# Designing a minibinder for a Pelagibacterium DUF6665 protein

A phenylalanine sits in a loop of this target, followed directly by two arginines, so that an oily ring lies beside a patch of positive charge. The target is a DUF6665 family protein from Pelagibacterium, or possibly one domain of it, and the binder has 88 residues in three helices. No experimental measurements are used here: structures and binding effects alike are computed predictions.

Target sequence: MTLRDSLDLIKAVNPEGGQAVLEHEILAERASSLNAAEARVQKTMAALHAENGDRPTLLADAREAVWAYFVQRELVGFRRHQDVIAAFNIPREVLNGLGMVRR

Starting binder: SEKEHAKLLKEIKQAGEKLLKMKDPKELAVLSDILLLSMMKAAEEISDAIDAETDPEKKAALEQFLKDVRAVKADLKVKLTKRIADAQ

The two are predicted to dock like this:
């Protein structure tokens, strides 16, 4: 669904409710999962940058969160992640360890 | 064009304001998630357009547009997330 399509959909919506949104629920569910994964990236980046805790654990949590986030982005059709790497200040140390097995 | 960019940004803000007033929590959550996702995809498209653009003036306008879309999305995400939580 394009941005124009979503804007047109919202423009037609009755604010009191009663419109059928069922055909969009699968897409919305994927968007909700992506938003949750994004929130976890933000949380783990904040903890890592604040050095709030055991650094190996902070780094592993950040890597796990970023990995899951990139998987979710790819599921909804994103092919590149450089925009979000820049936006969330994901350090190279996190990126270099994506997919590493946790002990 | 910059005129079209400004119009689209206005339409996004109007859609956000309309969503903030919606009564049905399910419809609010579904449409909010769809809008925010479509804005993320639009940002990727603008980024691709920046990479392909060779005219420095047009490139600068696209860069400003991308910055504005991201700022509006970040603001809407905060407001809509709170509104959805309050509606639960």
């Amino acid at each position: 669904m394009t941005l124009r399509d979503s804007l047109d959909l919202i423009k037609a919506v009755n604010p009191e409710g009663g419109q059928a949104v069922l055909e969009h629920e699968i897409l919305a569910e994927r968007a909700s999962s992506l938003n949750a994964a994004e929130a976890r990236v933000q949380k783990t980046m904040a903890a890592l940058h604040a050095e709030n805790g055991d650094r190996p654990t902070l780094l592993a949590d950040a890597r796990e969160a970023v990995w899951a986030y990139f998987v979710q982005r790819e599921l909804v059709g994103f092919r590149r992640h450089q925009d979000v790497i820049a936006a969330f200040n994901i350090p190279r140390e996190v990126l270099n360890g994506l997919g590493m097995v946790r002990r | 064009s910059e005129k079209e960019h400004a119009k689209l940004l206005k339409e996004i803000k109007q859609a956000g304001e309309k969503l903030l007033k919606m009564k049905d929590p399910k419809e609010l959550a579904v449409l909010s998630d769809i809008l925010l996702l479509s804005m993320m995809k639009a940002a990727e498209e603008i980024s691709d357009a920046i990479d392909a653009e060779t005219d420095p003036e047009k490139k600068a306008a696209l860069e400003q547009f991308l910055k504005d879309v991201r700022a509006v999305k970040a603001d809407l995400k905060v407001k809509l997330t709170k509104r959805i939580a309050d509606a639960q």

Binder helix 1 lies along the target's N-terminal helix. Helix 2 runs from the target's V21 to that phenylalanine, F78, and helix 3 reaches the target's E38 and D83. Every swap is made in the binder, and each design is compared with the current lead, which at first is the starting binder.

## Where helices 1 and 2 meet the target

Do V30->L and A43->I make this a weaker binder? Yes, it is predicted to be weaker. On helix 2, V30 rests against the target's V21, H24 and A28. Leucine loses H24, and the nearby binder K26 loses its salt bridge to the target's E25. Position 43 only grazes the target either way. The longer leucine may fit poorly, though the two swaps cannot be separated.

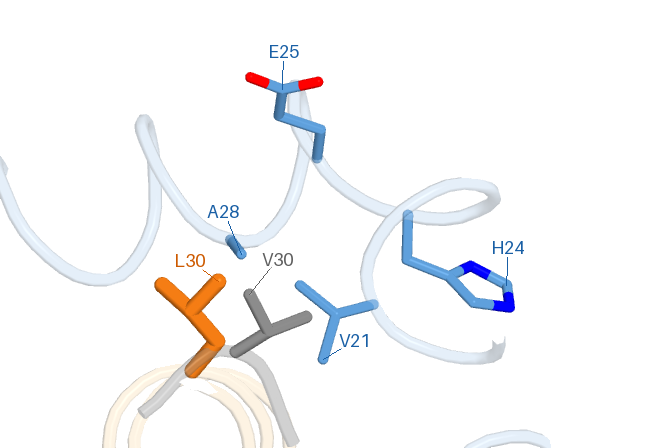
V30->L beside target V21, H24, E25 and A28, with the old side chain gray, the new one orange and target residues blue. In every panel, a dashed line is a polar contact in that particular model; the text counts only contacts that most of the models share.

Weaker or stronger: the binder with K18->E and K21->M? Weaker, in the model. K18, on helix 1, hydrogen bonds to the backbone of the target's I10, K11 and V13, where a helix gives way to a loop. The end of a helix exposes carbonyl oxygens that suit a lysine, and glutamate cannot donate to them. It loses those bonds, which probably matters more than the change at position 21, where both residues merely brush the target's P15.

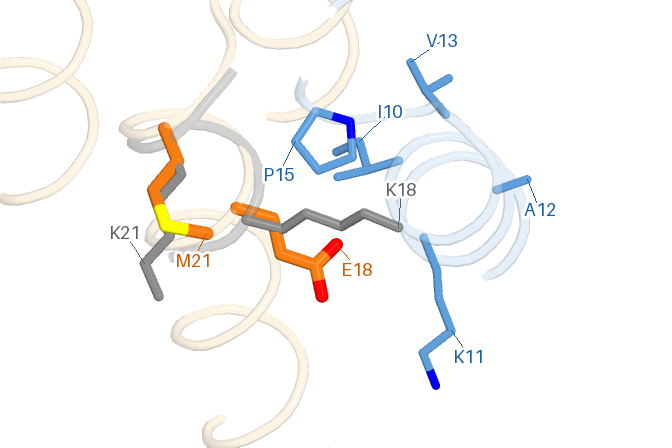
K18->E and K21->M near target I10, K11, V13 and P15.

Would L8->K and K23->S help the binder stick? No, predicted binding stays roughly where it was. Lysine at position 8 still leans on the target's L3, presumably through its hydrocarbon stem. Loop position 23 bonds to the target's P15 from backbone to backbone, which serine does equally well. The lead stays as it is.

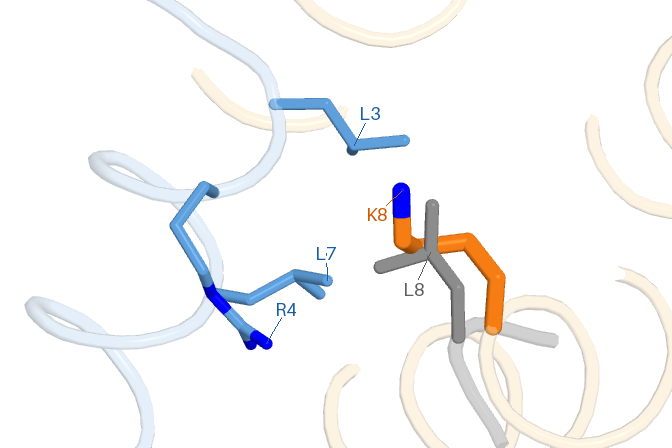
L8->K with target L3, R4 and L7.

Is the design with I12->Y and D48->K going to bind worse? Yes, that is the prediction. Tyrosine on helix 1 meets the same target leucines as isoleucine, L3 and L7, so its bulk finds no new partner. On helix 2, D48 has a salt bridge with the target's R80, and lysine replaces that with a like charge that hardly reaches it. The charge reversal is a plausible cause, but the tyrosine may contribute.

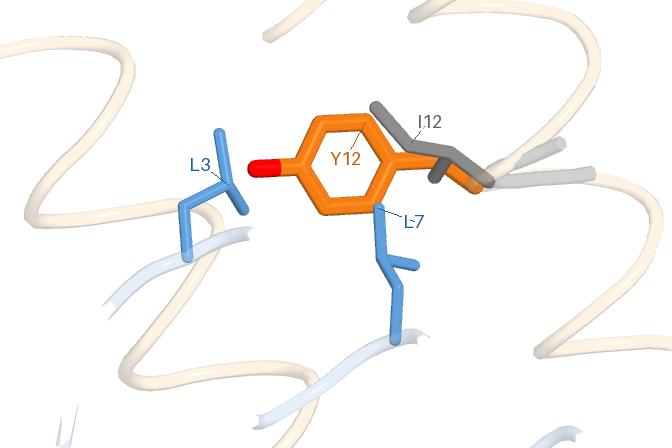
I12->Y against target L3 and L7.

## The middle helix and its neighbors

Does I34->Y weaken the binder? Yes, computed binding is weaker. I34, midway along helix 2, nestles against the target's H24 and A28. Tyrosine leaves both and points toward the target's M1, S6 and L9, while binder V30 also loses H24. The ring seems too large for the space that isoleucine fills.

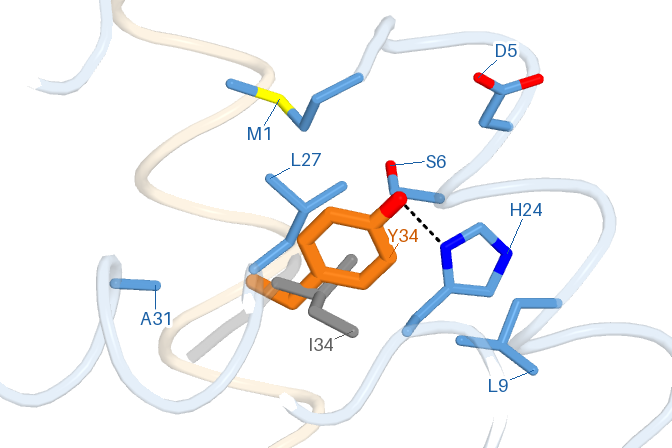
I34->Y among target M1, S6, L9, H24, L27 and A31.

Which way does binding go with L31->R and R70->K? It is predicted to be far weaker. L31, on helix 2, lies against the target's hydrophobic L9 and V13. Arginine gains a bond to the V13 backbone but loses L9, and the binder settles in a different position, with helix 1 giving up several contacts. On helix 3, K70 keeps the salt bridge to the target's D83. Putting a charge into an oily patch is therefore the likelier problem.

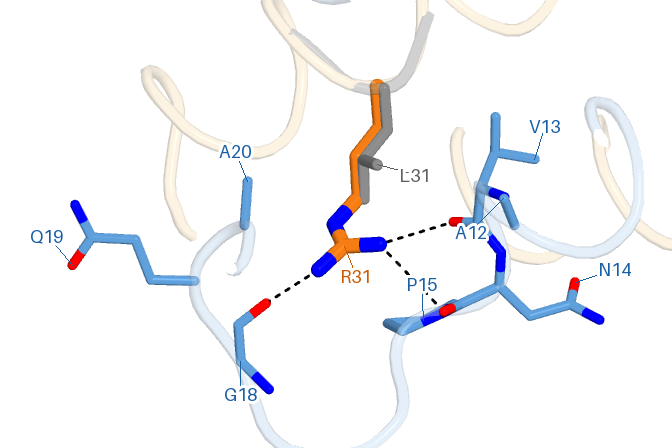
L31->R near target V13, N14, P15 and G18, with the old binder overlaid on the new pose.

Does D33->Y make the binder stick better? Yes, it improves predicted binding. D33, on helix 2, touches the target's A28 and S32. Tyrosine keeps these and extends over A31 and N35. Small residues leave this face of the target helix fairly flat, and a broad ring probably covers it better than a short, charged side chain that prefers water. This design becomes the current lead.

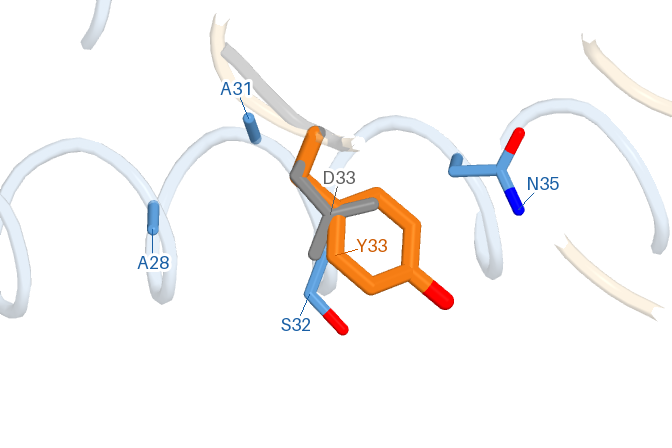
D33->Y beside target A28, A31, S32 and N35.

Will the design with I12->F and A15->I bind worse? Yes, the model says so. Both positions face the target's first helix. Phenylalanine meets the same L3 and L7, while isoleucine spreads from the target's I10 to L7 and K11. Yet binder K18 no longer rests on I10, and binder S38 loses L3. The added bulk may hold the helices apart, so that contacts gained here cost others nearby.

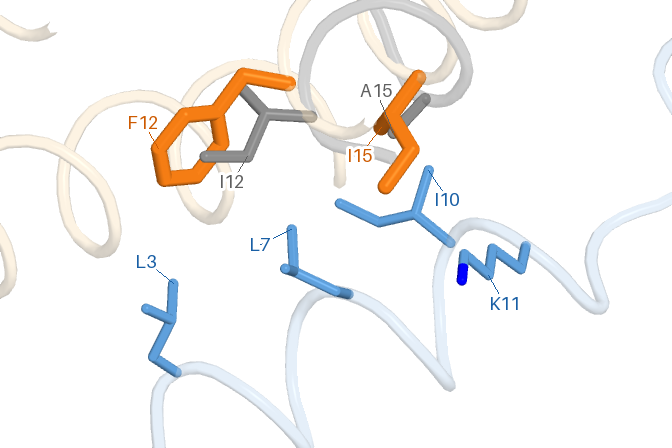
I12->F and A15->I facing target L3, L7, I10 and K11.

Does S38->T make for a weaker binder? No, predicted binding is about unchanged. S38, on helix 2, touches the target's L3 and hydrogen bonds to its S6. Threonine keeps the hydroxyl and the bond, and with its extra methyl group also reaches the target's M1 and T2. These contacts bring no clear benefit, and the swap is not kept.

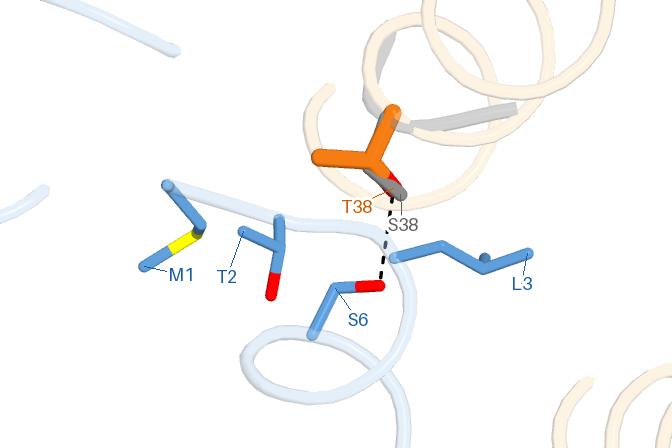
S38->T with target M1, T2, L3 and S6.

Weaker or stronger with E27->S? Neither, by prediction. E27, near the start of helix 2, reaches into a target loop and hydrogen bonds to G18 and Q19. Serine loses those bonds and touches only the target's V21. Exposed polar groups can bond to water instead, which may explain why such a busy side chain is dispensable. The lead keeps E27.

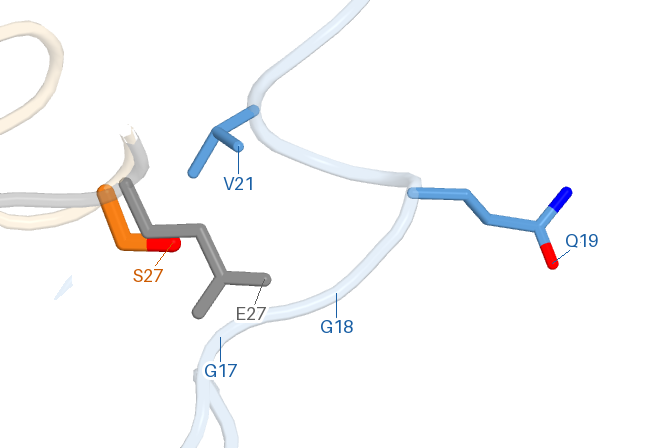
E27->S beside target G17, G18, Q19 and V21.

Could E27->D and Y33->F tighten the hold? No, they make modelled binding worse. Aspartate retains only a bond to the backbone of the target's G18. Phenylalanine, lacking the hydroxyl, still covers the target's A31, S32 and N35 but loses A28. Farther off, binder K73 loses its salt bridge to the target's E38. Since serine is tolerated at 27, the missing loop bonds alone are an unlikely explanation. The hydroxyl may matter, or the shorter acid may sit badly.

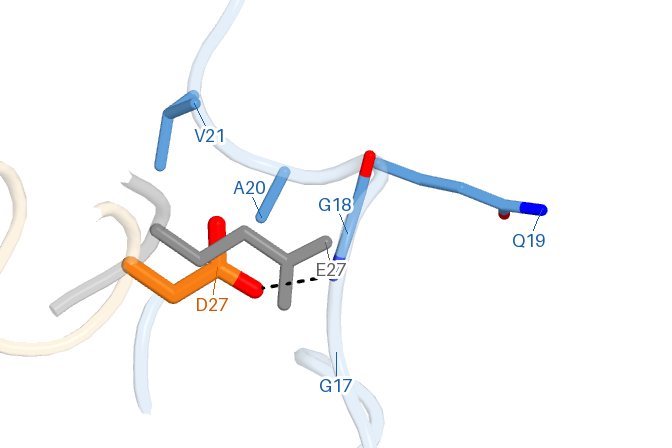
E27->D near target G17, G18, Q19 and V21.

Is the design with K21->M and L31->M going to bind worse? No, it is expected to bind about equally, and the lead stands. Methionine at 31 meets the target's L9, V13 and V21 just as leucine does in the lead, consistent with a site that wants hydrophobic character. M21 again stays at the fringe, which strengthens the suspicion that K18->E caused the earlier loss.

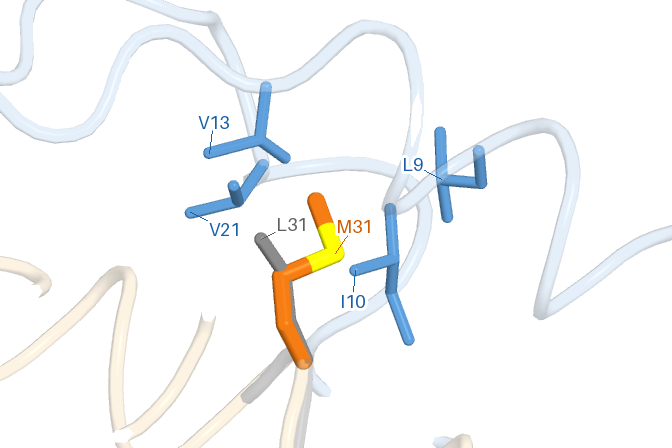
L31->M against target L9, I10, V13 and V21.

## Around the target's F78 loop and E38

Do S38->T and M40->Q weaken the binder? No, it is predicted to be stronger. T38 makes the same contacts as when tried alone. On helix 2, glutamine at 40 stays against the target's F78 but gives up methionine's contact with the target's L34, and binder L37 now touches F78 too. Because threonine alone changes little, the gain probably comes from Q40 or the combination. An amide may suit the nearby polar residues, though no new hydrogen bond shows this yet. Both swaps enter the lead.

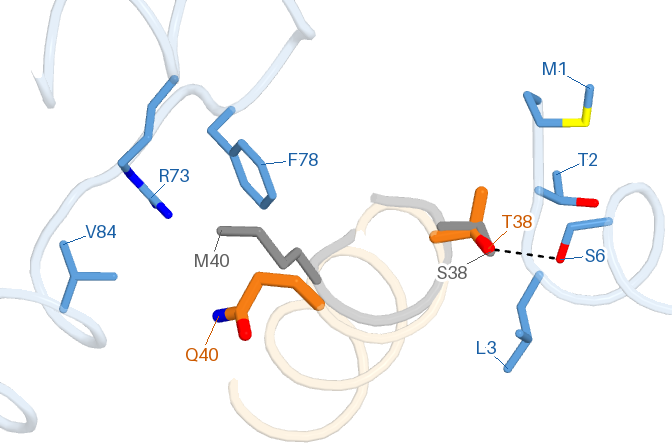
S38->T and M40->Q with target M1, L3, S6, R73 and F78.

Weaker or stronger: the binder with R70->H and K77->S? Stronger, the model predicts. Both lie on helix 3. In the lead, R70 now scarcely reaches the target's D83, and histidine rests on the target's A87 instead. Serine at 77 keeps a hydrogen bond to the target's N35 but drops the salt bridge to its E38. Meanwhile, binder Q40 gains a bond to the target's Y69, and binder E44 no longer sits close to the like-charged D83. Shorter side chains may let the region settle better, though neither swap can be credited alone. This is the new lead.

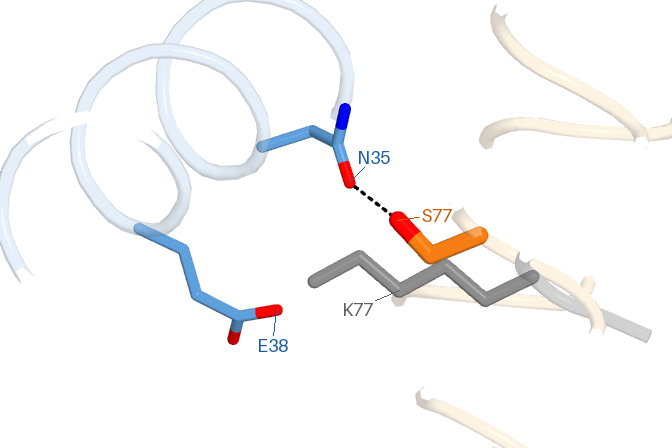
K77->S beside target N35 and E38.

Do D48->E and H70->K help the binder stick? No, predicted binding gets worse. In the lead, D48 forms salt bridges with the target's R79 and R80. Glutamate has the same charge but loses them, which suggests that reach matters too. Lysine at 70 gives up the target's A87 and finds no lasting partner. Binder Q40 also loses the bonds it has by now formed with the target's E38 and R73. Either swap could be responsible.

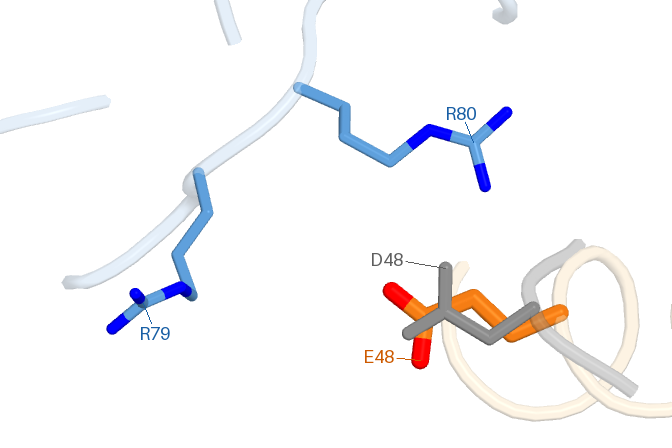
D48->E near target R79 and R80.

Will the design with L66->F and K73->Q bind worse? Yes, far worse in the prediction. On helix 3, phenylalanine presses against the target's D83, an unpromising partner for an oily ring, and neutral glutamine loses K73's salt bridge to the target's E38. With K77 already replaced, that bridge may have become especially valuable, but the two effects are not separated.

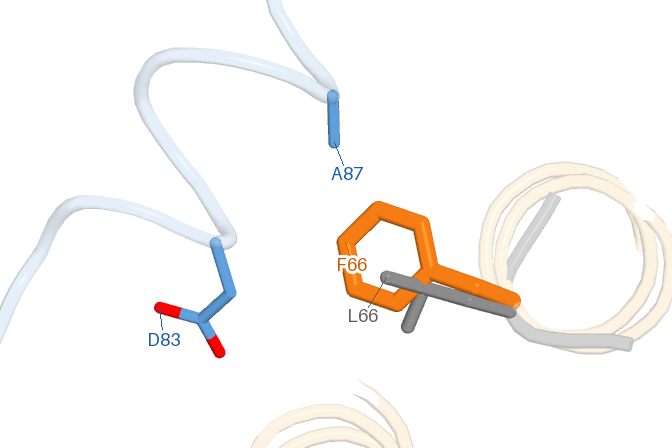
L66->F beside target D83 and A87.

Does E44->D make this a weaker binder? Yes, it is predicted to be far weaker. In the lead, E44 on helix 2 lies against the target's F78, hydrogen bonds to the backbone of R79 and R80, and forms a salt bridge with R79. Aspartate, one carbon shorter, keeps only the salt bridge, and the whole binder repositions. Glutamate's length apparently lets it pass the ring and reach the backbone, which charge alone cannot replace.

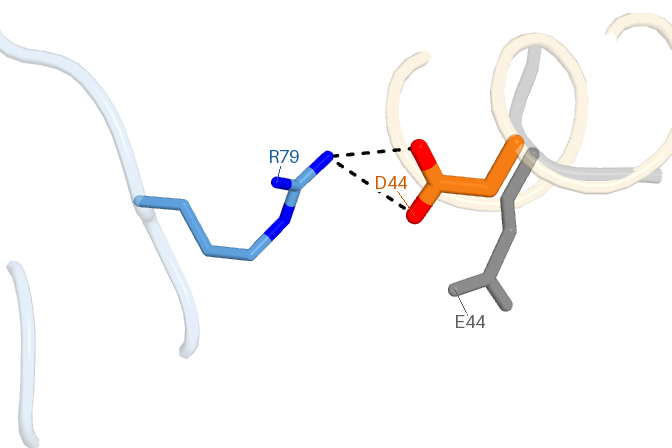
E44->D with target R79, the old binder overlaid on the new pose.

## The target's first helix and the loop beyond it

Which way does binding go with E11->V and S47->N? It is computed to be far weaker. Valine on helix 1 trades E11's salt bridge with the target's R4 for a contact with the target's L7, and binder I12, A15 and K18 each lose a contact. Position 47, on helix 2, only skims the target's D83 before and after. The salt bridge may keep helix 1 aligned, although an effect of asparagine cannot be excluded.

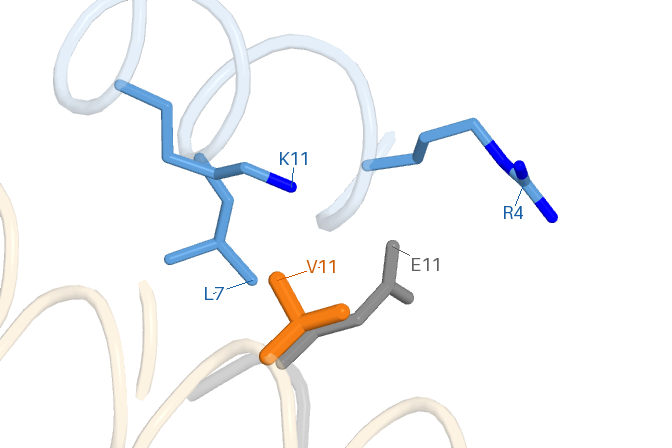
E11->V among target R4, L7 and K11.

Would K18->I and E27->R make the binder stick better? No, they worsen predicted binding. Isoleucine touches the target's I10 and K11 but cannot make lysine's bonds to the backbone. Arginine at 27 bonds to the backbone of the target's N14 instead of G18 and Q19, and binder K23 loses its hold on the target's P15 and E16. Both designs without K18 fare worse, which points to that lysine, though each carries a second swap.

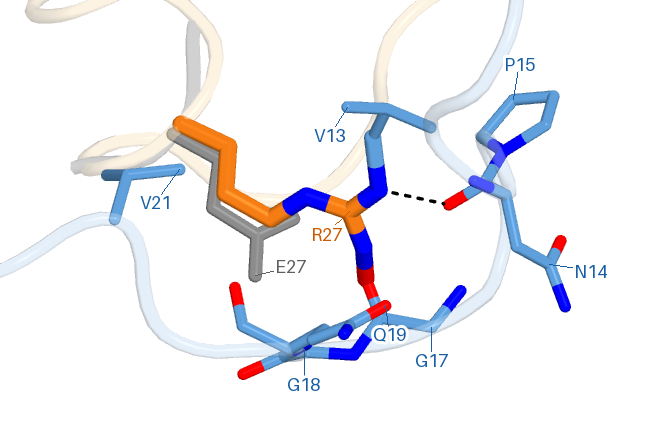
E27->R near target V13, N14, P15, G17 and V21.

## What this target wants from a binder

The best design carries D33->Y, S38->T, M40->Q, R70->H and K77->S. It is predicted to bind far better than the starting binder, and its interface is modelled with confidence.

Final binder: SEKEHAKLLKEIKQAGEKLLKMKDPKELAVLSYILLLTMQKAAEEISDAIDAETDPEKKAALEQFLKDVHAVKADLSVKLTKRIADAQ

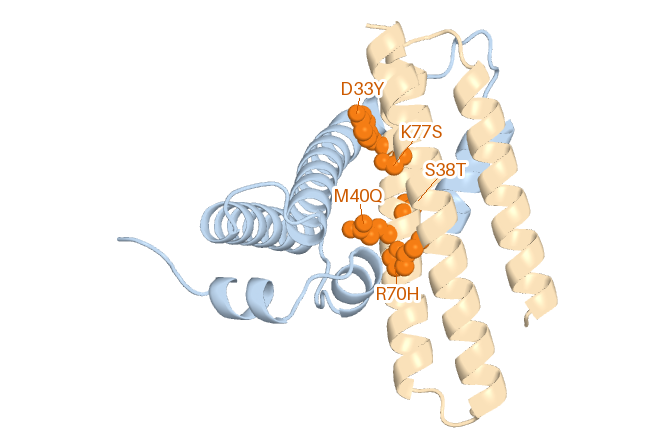
The whole final complex, with the target pale blue, the binder pale orange and the side chains that differ from the start as orange spheres.

The predictions favor a hydrophobic middle of moderate size: binder I12 and A15 against the target's first helix, and V30, I34 and leucine or methionine at 31 along helix 2. A ring is rewarded at binder position 33, where tyrosine covers the target helix around A31 and S32.

Around that middle, they favor polar side chains of the right length. The clearest case is binder E44, which reaches the backbone beside the target's F78. Paired swaps also support binder D48 by the target's R79 and R80, E11 by the target's R4, K18 at the end of the target's first helix, and K73 by the target's E38. Binder Q40 with T38, and H70 with S77, are favored as pairs. Binder positions 8, 21 and 23 appear tolerant, and 27 accepts serine.

The predictions argue against extra bulk at binder positions 12, 15, 30 and 34, a charge at 31, and the loss of those polar anchors, though only I34->Y and E44->D among these are tested alone. Above all, they warn against treating aspartate and glutamate as interchangeable beside the target's F78 loop.